Biochemist: The target is a putative quinol monooxygenase from Aliamphritea: MAITRINQFQASSGNEENMQLFLLSLVPYISGSPGCISCEVLRNDDNPSQCIVLERWESKDAHRASVANFPQKDMHAAMVLFTTSPQGWYYSPVAEQAAI

The starting binder is an antibody Fv: VH: EVQLQQSGPELVQPGASVKISCKTSGYTTPLFIMHWVKQSHGKSLEWIGGIFPVISFPSYKQSFKDKATLTVDKSSSTAYMELNSLTSEDSAVYYCATGSNEYWGQGTLVTVSA VL: DILLTQSPAILSVSPGERVSFSCRASQSVLDWLHWFQQRINGSPRLLIEYATKRASGIPSRFSGSGSGTDFTLTINSVESEDIADYYCQQTESAPQTFGSGTKLEIK

Folding the sequences together gives this model.
């Protein structure tokens, strides 16, 4: 069963657009990673300094492998774009659900 | 194979400006920061700054904020560093590096002489 | 800025000997400490990242240890091609900084 990964991001003052552009630049890497089903950057309409990256993966291991291959020093340097360290969690469907 | 090719050596007068190029080939992911590093003769390495090429977002060590300007031309996969108001203290070899410092250019010698 | 102090400035050893390079940080850098080799007229070459992880293509005679403020690079059997300057680098805090370097001489 596919797993959902949701990562939360809060832009530092003045970096709202830079954060959005940075997150969008990650989509080709994430989408091209083995086992990635989909990747989408979403903005909070009521607070545009907040974004999430919504990812679907074949497994948790596929997501972990993608993270392990990401350049950690460069991600660490990008922390200037955020007020706090980004956080994320895995989500499973509560029950099998049919698309409408 | 990833390669970083820097522009050739520069001999310049005090007060002039120089623009060093760093062309990337064989690179398949544009996510890595392009870093610039100074090495004065017989001395250690000093980080100047880095630029996220995808968004052209530069950051600088404070001592270089008014000395260096980092830019990127994505269409040619080339990063640039411009050094202004050159003095003898700016004479050094300058490196570009990316891939989380796995790939380095060959270095560009800048010599500032009266 | 985090100061990285490397000692000694010069190591002179015979081929086949074990050699260790010291790097001390002025404050904790956790394991965000990396080692580089620079041969004469060459560019820096990444040897070890995150204190202990050998970079791709680096011979197994190179190893790194330490965390926090005290770090060691070790070559367990020095070869003639290891003649170079060696630098540590921290990337935990901006700005990134490098150590002063240790020159390895062989013979």
């Amino acid at each position: 069963m596919a797993i959902t990964r949701i990562n939360q991001f809060q832009a530092s003052s003045g970096n709202e657009e830079n954060m959005q552009l940075f997150l969008l630049s990650l989509v080709p890497y994430i989408s091209g990673s083995p086992g990635c089903i989909s990747c989408e950057v979403l903005r909070n309409d009521d607070n545009p300094s907040q974004c999430i990256v919504l990812e679907r993966w074949e497994s948790k291991d596929a997501h972990r492998a993608s993270v392990a291959n990401f350049p950690q020093k460069d991600m660490h340097a990008a922390m200037v774009l955020f007020t706090t360290s980004p956080q994320g969690w895995y989500y499973s469907p509560v029950a099998e659900q049919a698309a409408i | 194979e990833v390669q970083l090719q820097q522009s050739g050596p520069e001999l310049v007068q005090p007060g002039a400006s120089v623009k060093i190029s760093c062309k990337t080939s064989g690179y398949t992911t544009p996510l890595f920061i392009m870093h610039w590093v100074k090495q004065s003769h017989g001395k250690s390495l000093e980080w100047i700054g880095g630029i996220f090429p995808v968004i052209s977002f530069p950051s600088y060590k404070q001592s270089f904020k008014d000395k260096a300007t980092l830019t990127v031309d994505k269409s040619s996969s080339t990063a640039y560093m411009e050094l202004n108001s050159l003095t003898s203290e700016d004479s050094a070899v300058y490196y570009c590096a990316t891939g989380s410092n796995e790939y380095w250019g060959q270095g560009t010698l800048v010599t500032v002489s009266a | 800025d985090i100061l990285l102090t490397q000692s000694p400035a010069i190591l002179s050893v015979s081929p086949g000997e074990r050699v260790s390079f010291s790097c001390r940080a002025s404050q904790s850098v956790l394991d965000w400490l990396h080692w580089f080799q620079q041969r004469i007229n060459g560019s820096p070459r990444l040897l070890i990242e995150y204190a202990t992880k050998r970079a791709s293509g680096i011979p197994s005679r190179f190893s790194g240890s330490g965390s926090g403020t005290d770090f060691t690079l070790t070559i367990n059997s020095v070869e003639s091609e290891d003649i170079a300057d060696y630098y540590c680098q921290q990337t935990e805090s901006a700005p990134q900084t490098f150590g002063s370097g240790t020159k390895l001489e062989i013979k």

Where do they meet?

Structural biologist: On a mostly helical surface. All structures and outcomes here are computed predictions, untested by experiment. Binder residues carry HC or LC for heavy or light chain, numbered sequentially along each; unprefixed residues are the target's. The heavy chain covers a hydrophobic patch including L21, F22, F70, A78 and L81 and reaches D74, while the light chain gathers around K73 and H76.

Biochemist: Could HC F52V give the binder a tighter hold on the target?

Structural biologist: No, a looser hold is predicted. HC F52, in CDR-H2, lies against F22 and A78, and with valine the binder has no reliable placement. Valine may be too short to fill that space.

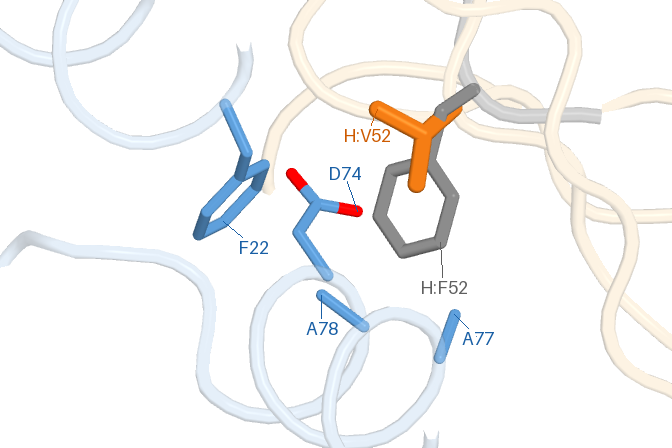
HC F52V near target F22, D74, A77 and A78, with the old side chain gray, the new one orange and target residues blue. Here and below, any dashes link polar atoms that lie close in one sampled model; some don't hold up in repeat predictions, and the text doesn't count them.

Biochemist: Which direction does affinity move with LC W32Q?

Structural biologist: Downward, in the prediction. This CDR-L1 tryptophan covers Q72, K73 and H76. The glutamine design yields no trustworthy complex, perhaps because a slim polar side chain cannot replace that broad ring.

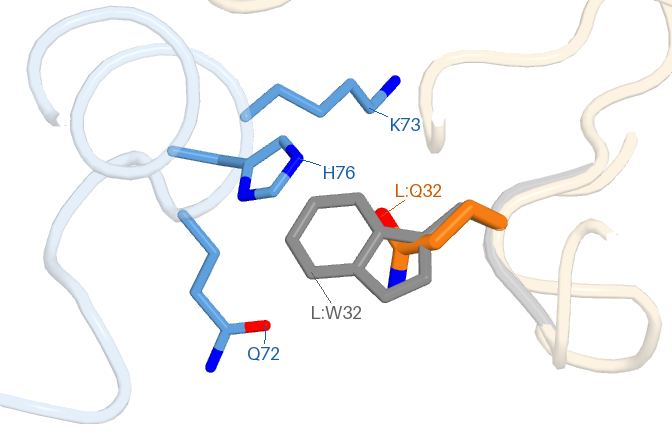
LC W32Q laid onto the earlier design's pose, with target Q72, K73 and H76.

Biochemist: Suppose LC E49W is present. Is this a poorer binder?

Structural biologist: Yes, it is predicted to be poorer. LC E49, a framework residue, forms a salt bridge with K73. Tryptophan's placement is uncertain, but it removes the countercharge and adds bulk, either of which could hurt.

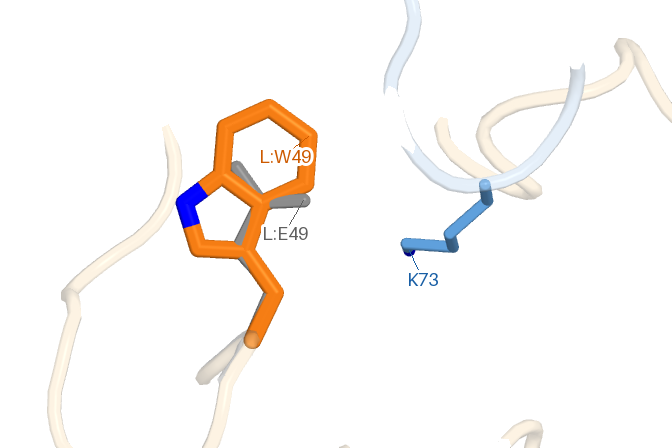
LC E49W laid onto the earlier design's pose, with target K73.

Biochemist: Does HC L31E/F32L gain or lose affinity compared with the baseline?

Structural biologist: It loses predicted affinity. In CDR-H1, HC L31 meets L26, Y29 and F70, while HC F32 meets P71 and D74. No dependable arrangement emerges for the pair. A charge among hydrophobic neighbors may be costly, but this design cannot separate the edits.

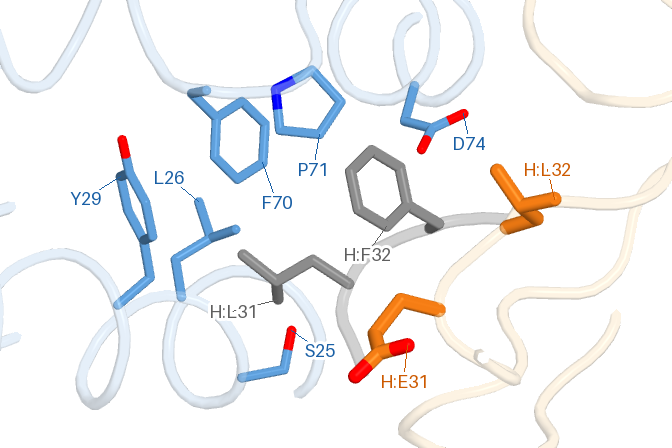
HC L31E/F32L with target S25, L26, Y29, F70, P71 and D74.

Biochemist: What happens to binding with HC F52Y/V54F?

Structural biologist: It is expected to deteriorate, so the starting design remains the baseline. The edits add a hydroxyl to the ring beside F22 and A78, and replace the valine against S25 with another ring. Crowding in CDR-H2 is plausible, though the new contacts are unresolved.

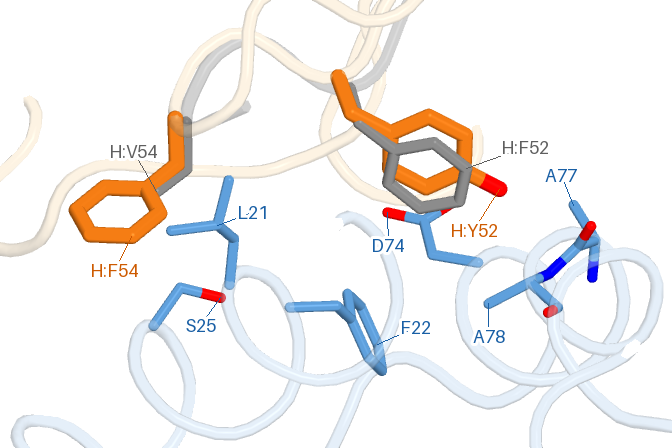
HC F52Y/V54F laid onto the earlier design's pose, with target L21, F22, S25, D74, A77 and A78.

Biochemist: Would HC F52I/S100G tighten or loosen the grip?

Structural biologist: Tighten it, as modelled, and this becomes the baseline. HC I52 keeps A78 but gives up F22. In CDR-H3, HC G100 retains the backbone hydrogen bond to K73 without serine's packing. HC I33 gains A77, while HC L31 loses Y29, LC W32 loses Q72, and LC Y50 loses its hydrogen bond to the K73 backbone. These contacts don't explain the gain, and neither edit can take sole credit.

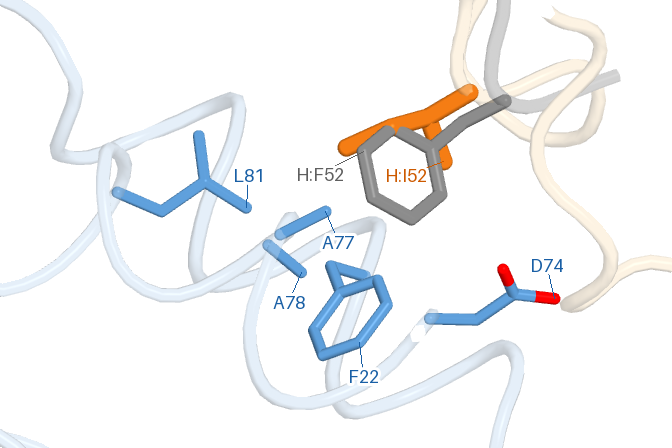
HC F52I with target F22, D74, A77, A78 and L81.

Biochemist: Could HC F32L alone give a tighter hold?

Structural biologist: Yes, a tighter predicted hold, and it is carried forward. The baseline phenylalanine reaches only P71, whereas leucine nestles among F22, F70, P71, D74 and M75, apparently fitting where the ring cannot. HC P30 picks up Y29 and F70, HC L31 releases L26 and F70, and HC I33 gains A78. That casts suspicion on HC L31E in the earlier pair, although the baseline differs.

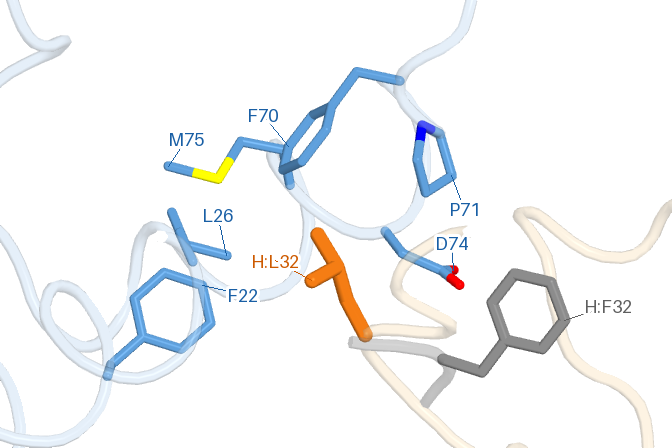
HC F32L with target F22, L26, F70, P71, D74 and M75.

Biochemist: Which way does affinity move with HC I55V?

Structural biologist: Computed affinity moves upward, and the edit joins the baseline. This CDR-H2 position keeps N18 and L21 but lets go of F22, which HC V54 now meets; HC I33 loses A78. Trimming a carbon may let the loop settle better while staying hydrophobic.

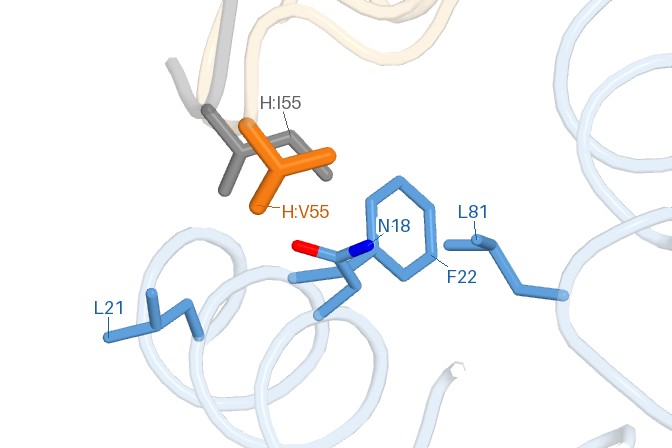
HC I55V with target N18, L21, F22 and L81.

Biochemist: Suppose the binder carries HC I33L/G99N. Does it become poorer?

Structural biologist: No, it is predicted to be about as good, and the baseline stays. Leucine at HC 33 adds A78 to isoleucine's contacts with D74 and A77. Asparagine at HC 99, in CDR-H3, makes the same backbone hydrogen bond to D74 as glycine. The interface changes little.

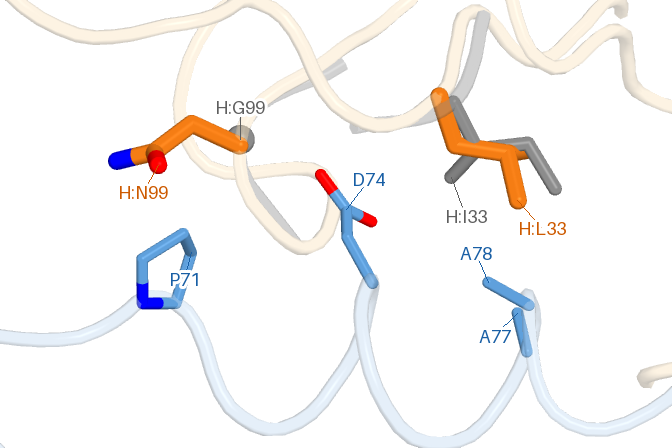
HC I33L/G99N with target P71, D74, A77 and A78.

Biochemist: Does HC L32M gain or lose affinity?

Structural biologist: It loses a great deal of predicted affinity. Leucine sits among F22, F70, P71, D74 and M75, and methionine leaves the docking uncertain. Both are hydrophobic, so this pocket seems to select for leucine's branched shape over a longer, flexible chain.

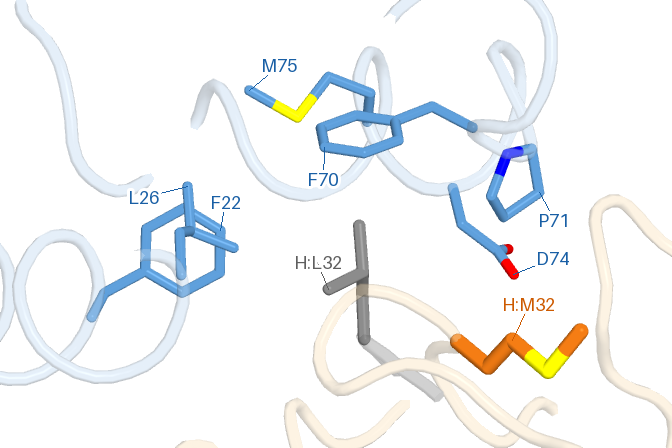
HC L32M with target F22, L26, F70, P71, D74 and M75.

Biochemist: What happens to binding with LC T91R?

Structural biologist: It is expected to deteriorate sharply. This CDR-L3 threonine only grazes K73 and H76, and the arginine design cannot be placed reliably. A long, positive side chain might repel K73 or crowd its partners.

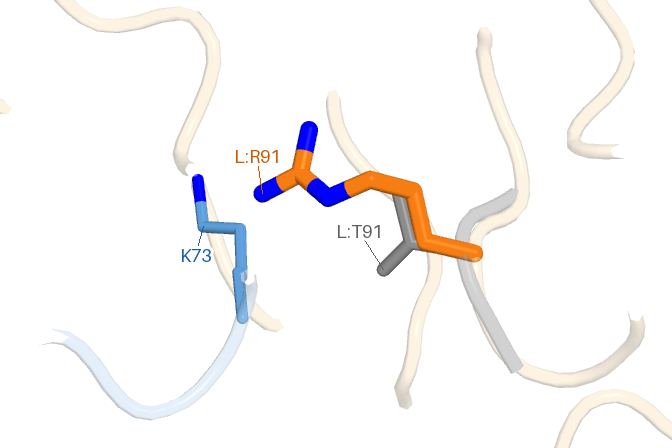
LC T91R laid onto the earlier design's pose, with target K73.

Biochemist: Would HC I52L tighten or loosen the grip?

Structural biologist: Loosen it greatly, by prediction. In this baseline HC I52 contacts F22, A78 and L81; leucine gives no convincing complex. The two are the same size, so the branch position probably matters. Valine branches like isoleucine yet falls short in the starting design, suggesting that reach matters too.

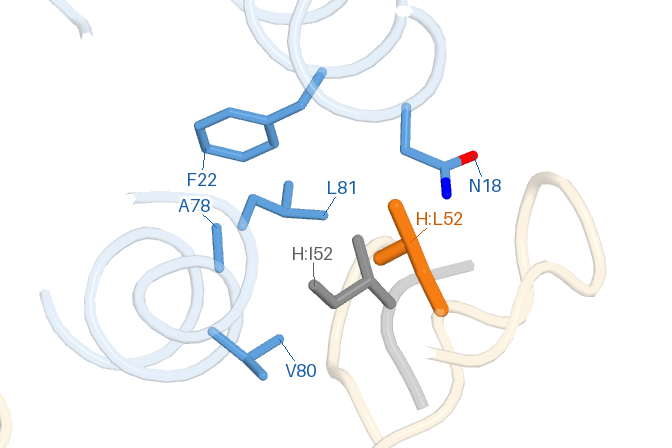
HC I52L with target N18, F22, A78, V80 and L81.

Biochemist: Could HC G99N/LC A94L give a tighter hold?

Structural biologist: Yes, the modelled hold is tighter, and both enter the baseline. HC N99 keeps the backbone hydrogen bond to D74. In CDR-L3, LC A94 has no consistent contact, whereas leucine brushes A77 and V80. HC I33 also regains A78. Extra hydrophobic coverage may help, but neither edit appears alone, so credit stays with the pair.

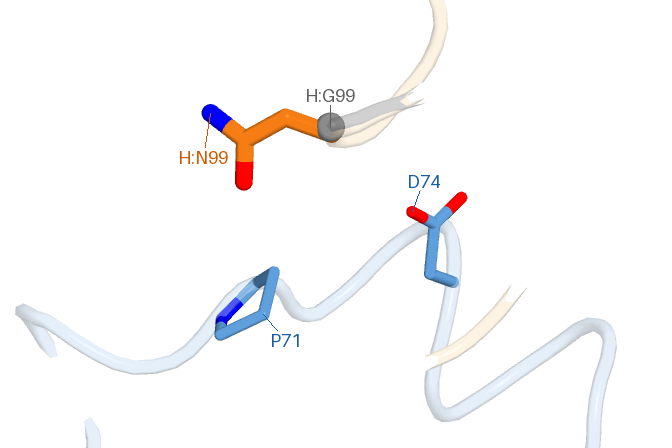
HC G99N with target P71 and D74.

Biochemist: Where does affinity go with HC V54T/F57Q?

Structural biologist: Steeply downward, in the prediction. HC V54 rests against F22 and S25, and HC F57 against N15, V80 and L81. The new arrangement is unclear. Both edits make CDR-H2 more polar against a largely hydrophobic surface, and either could be responsible.

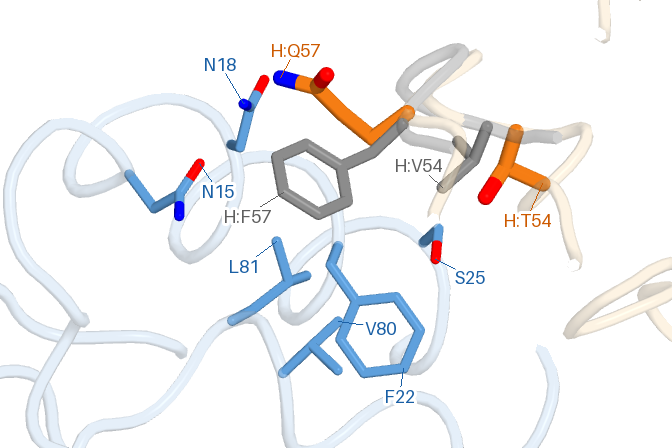
HC V54T/F57Q laid onto the earlier design's pose, with target N15, N18, F22, S25, V80 and L81.

Biochemist: Suppose HC L32V/S59R is present. Is the binder poorer?

Structural biologist: Yes, poorer as computed. Valine at HC 32 keeps F22, F70 and D74 but loses P71 and M75. In CDR-H2, arginine at HC 59 leans on V80, which serine only skims, and HC T29 gains Y29. An underfilled pocket is possible, but the arginine could also be to blame.

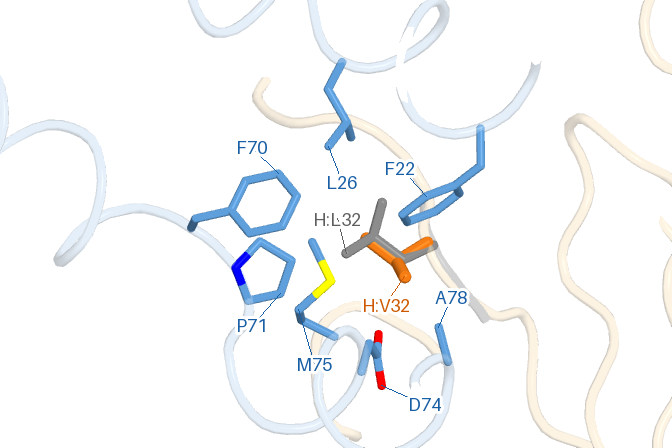
HC L32V with target F22, L26, F70, P71, D74, M75 and A78.

Biochemist: Does HC S59R by itself gain or lose affinity?

Structural biologist: It loses predicted affinity, despite fuller contact with V80 than serine makes. A charge beside that nonpolar residue may cost more than the packing returns. So the preceding loss cannot be pinned on HC L32V.

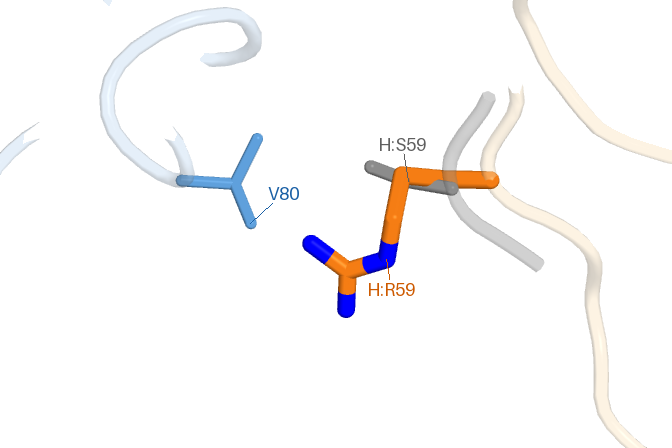
HC S59R with target V80.

Biochemist: What happens when the binder carries HC V55S?

Structural biologist: Binding is expected to deteriorate severely. Serine still meets N18 and L21, and HC F57 gains N18, but HC V54 loses F22. A hydroxyl is probably a poor partner for L21, and the loop may lose support.

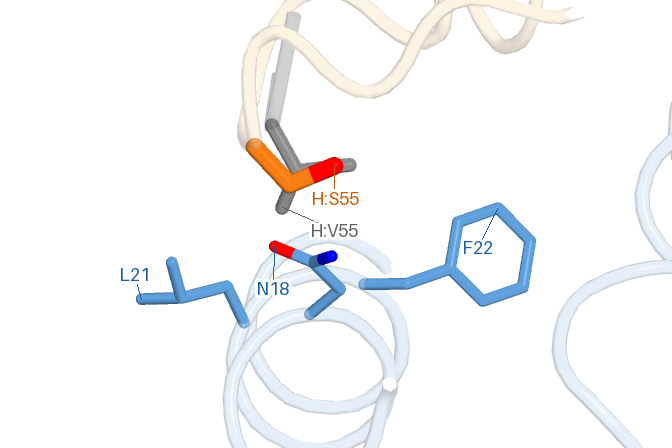
HC V55S with target N18, L21 and F22.

Biochemist: Would HC S59G tighten or loosen the grip?

Structural biologist: Loosen it, as modelled. Serine's faint contact with V80 disappears, which hardly explains the loss. Since arginine also does worse, serine may suit the local structure, with less flexibility than glycine and less bulk than arginine.

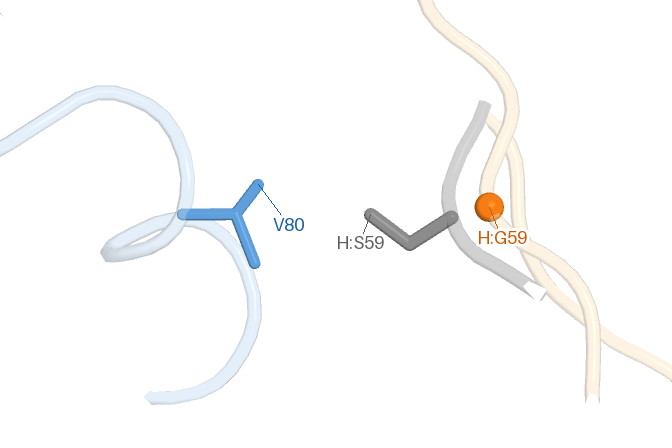
HC S59G with target V80.

Biochemist: Which design comes out best?

Structural biologist: The one carrying HC F32L/F52I/I55V/G99N/S100G and LC A94L. Its interface is confidently modelled, and it is predicted to bind far better than the start: VH: EVQLQQSGPELVQPGASVKISCKTSGYTTPLLIMHWVKQSHGKSLEWIGGIIPVVSFPSYKQSFKDKATLTVDKSSSTAYMELNSLTSEDSAVYYCATNGNEYWGQGTLVTVSA VL: DILLTQSPAILSVSPGERVSFSCRASQSVLDWLHWFQQRINGSPRLLIEYATKRASGIPSRFSGSGSGTDFTLTINSVESEDIADYYCQQTESLPQTFGSGTKLEIK

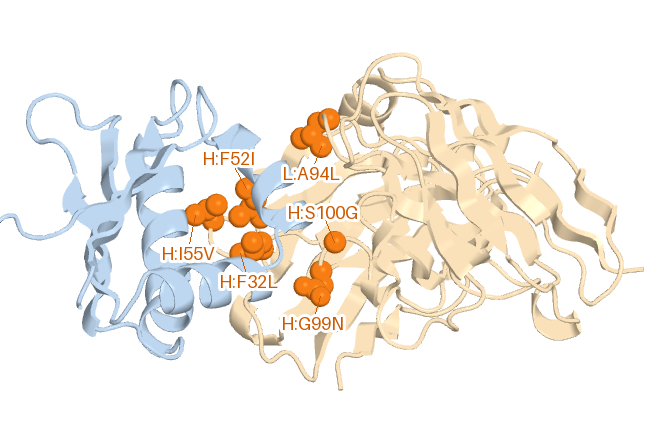
The whole final complex, with the target pale blue, the binder pale orange and side chains that differ from the start as orange spheres.

Biochemist: What does this target want from a binder?

Structural biologist: The predictions favor precisely shaped hydrophobic side chains around F22: leucine at HC 32, isoleucine at HC 52 and valines at HC 54 and HC 55, with HC F57 covering V80 and L81.

They also favor keeping partners for the charged residues. K73 has a salt bridge with LC E49 and the rings of LC W32, LC H34 and LC Y50 around it. D74 takes a hydrogen bond from HC H35 and backbone hydrogen bonds from HC N99 and HC G100, while LC E92 makes a backbone hydrogen bond to neighboring H76.

They argue against making the hydrophobic face of CDR-H2 polar, placing arginine at LC 91 or HC 59, or giving up LC W32, LC E49 or HC S59. Even conservative swaps need care: methionine at HC 32 and leucine at HC 52 are each predicted to weaken binding greatly.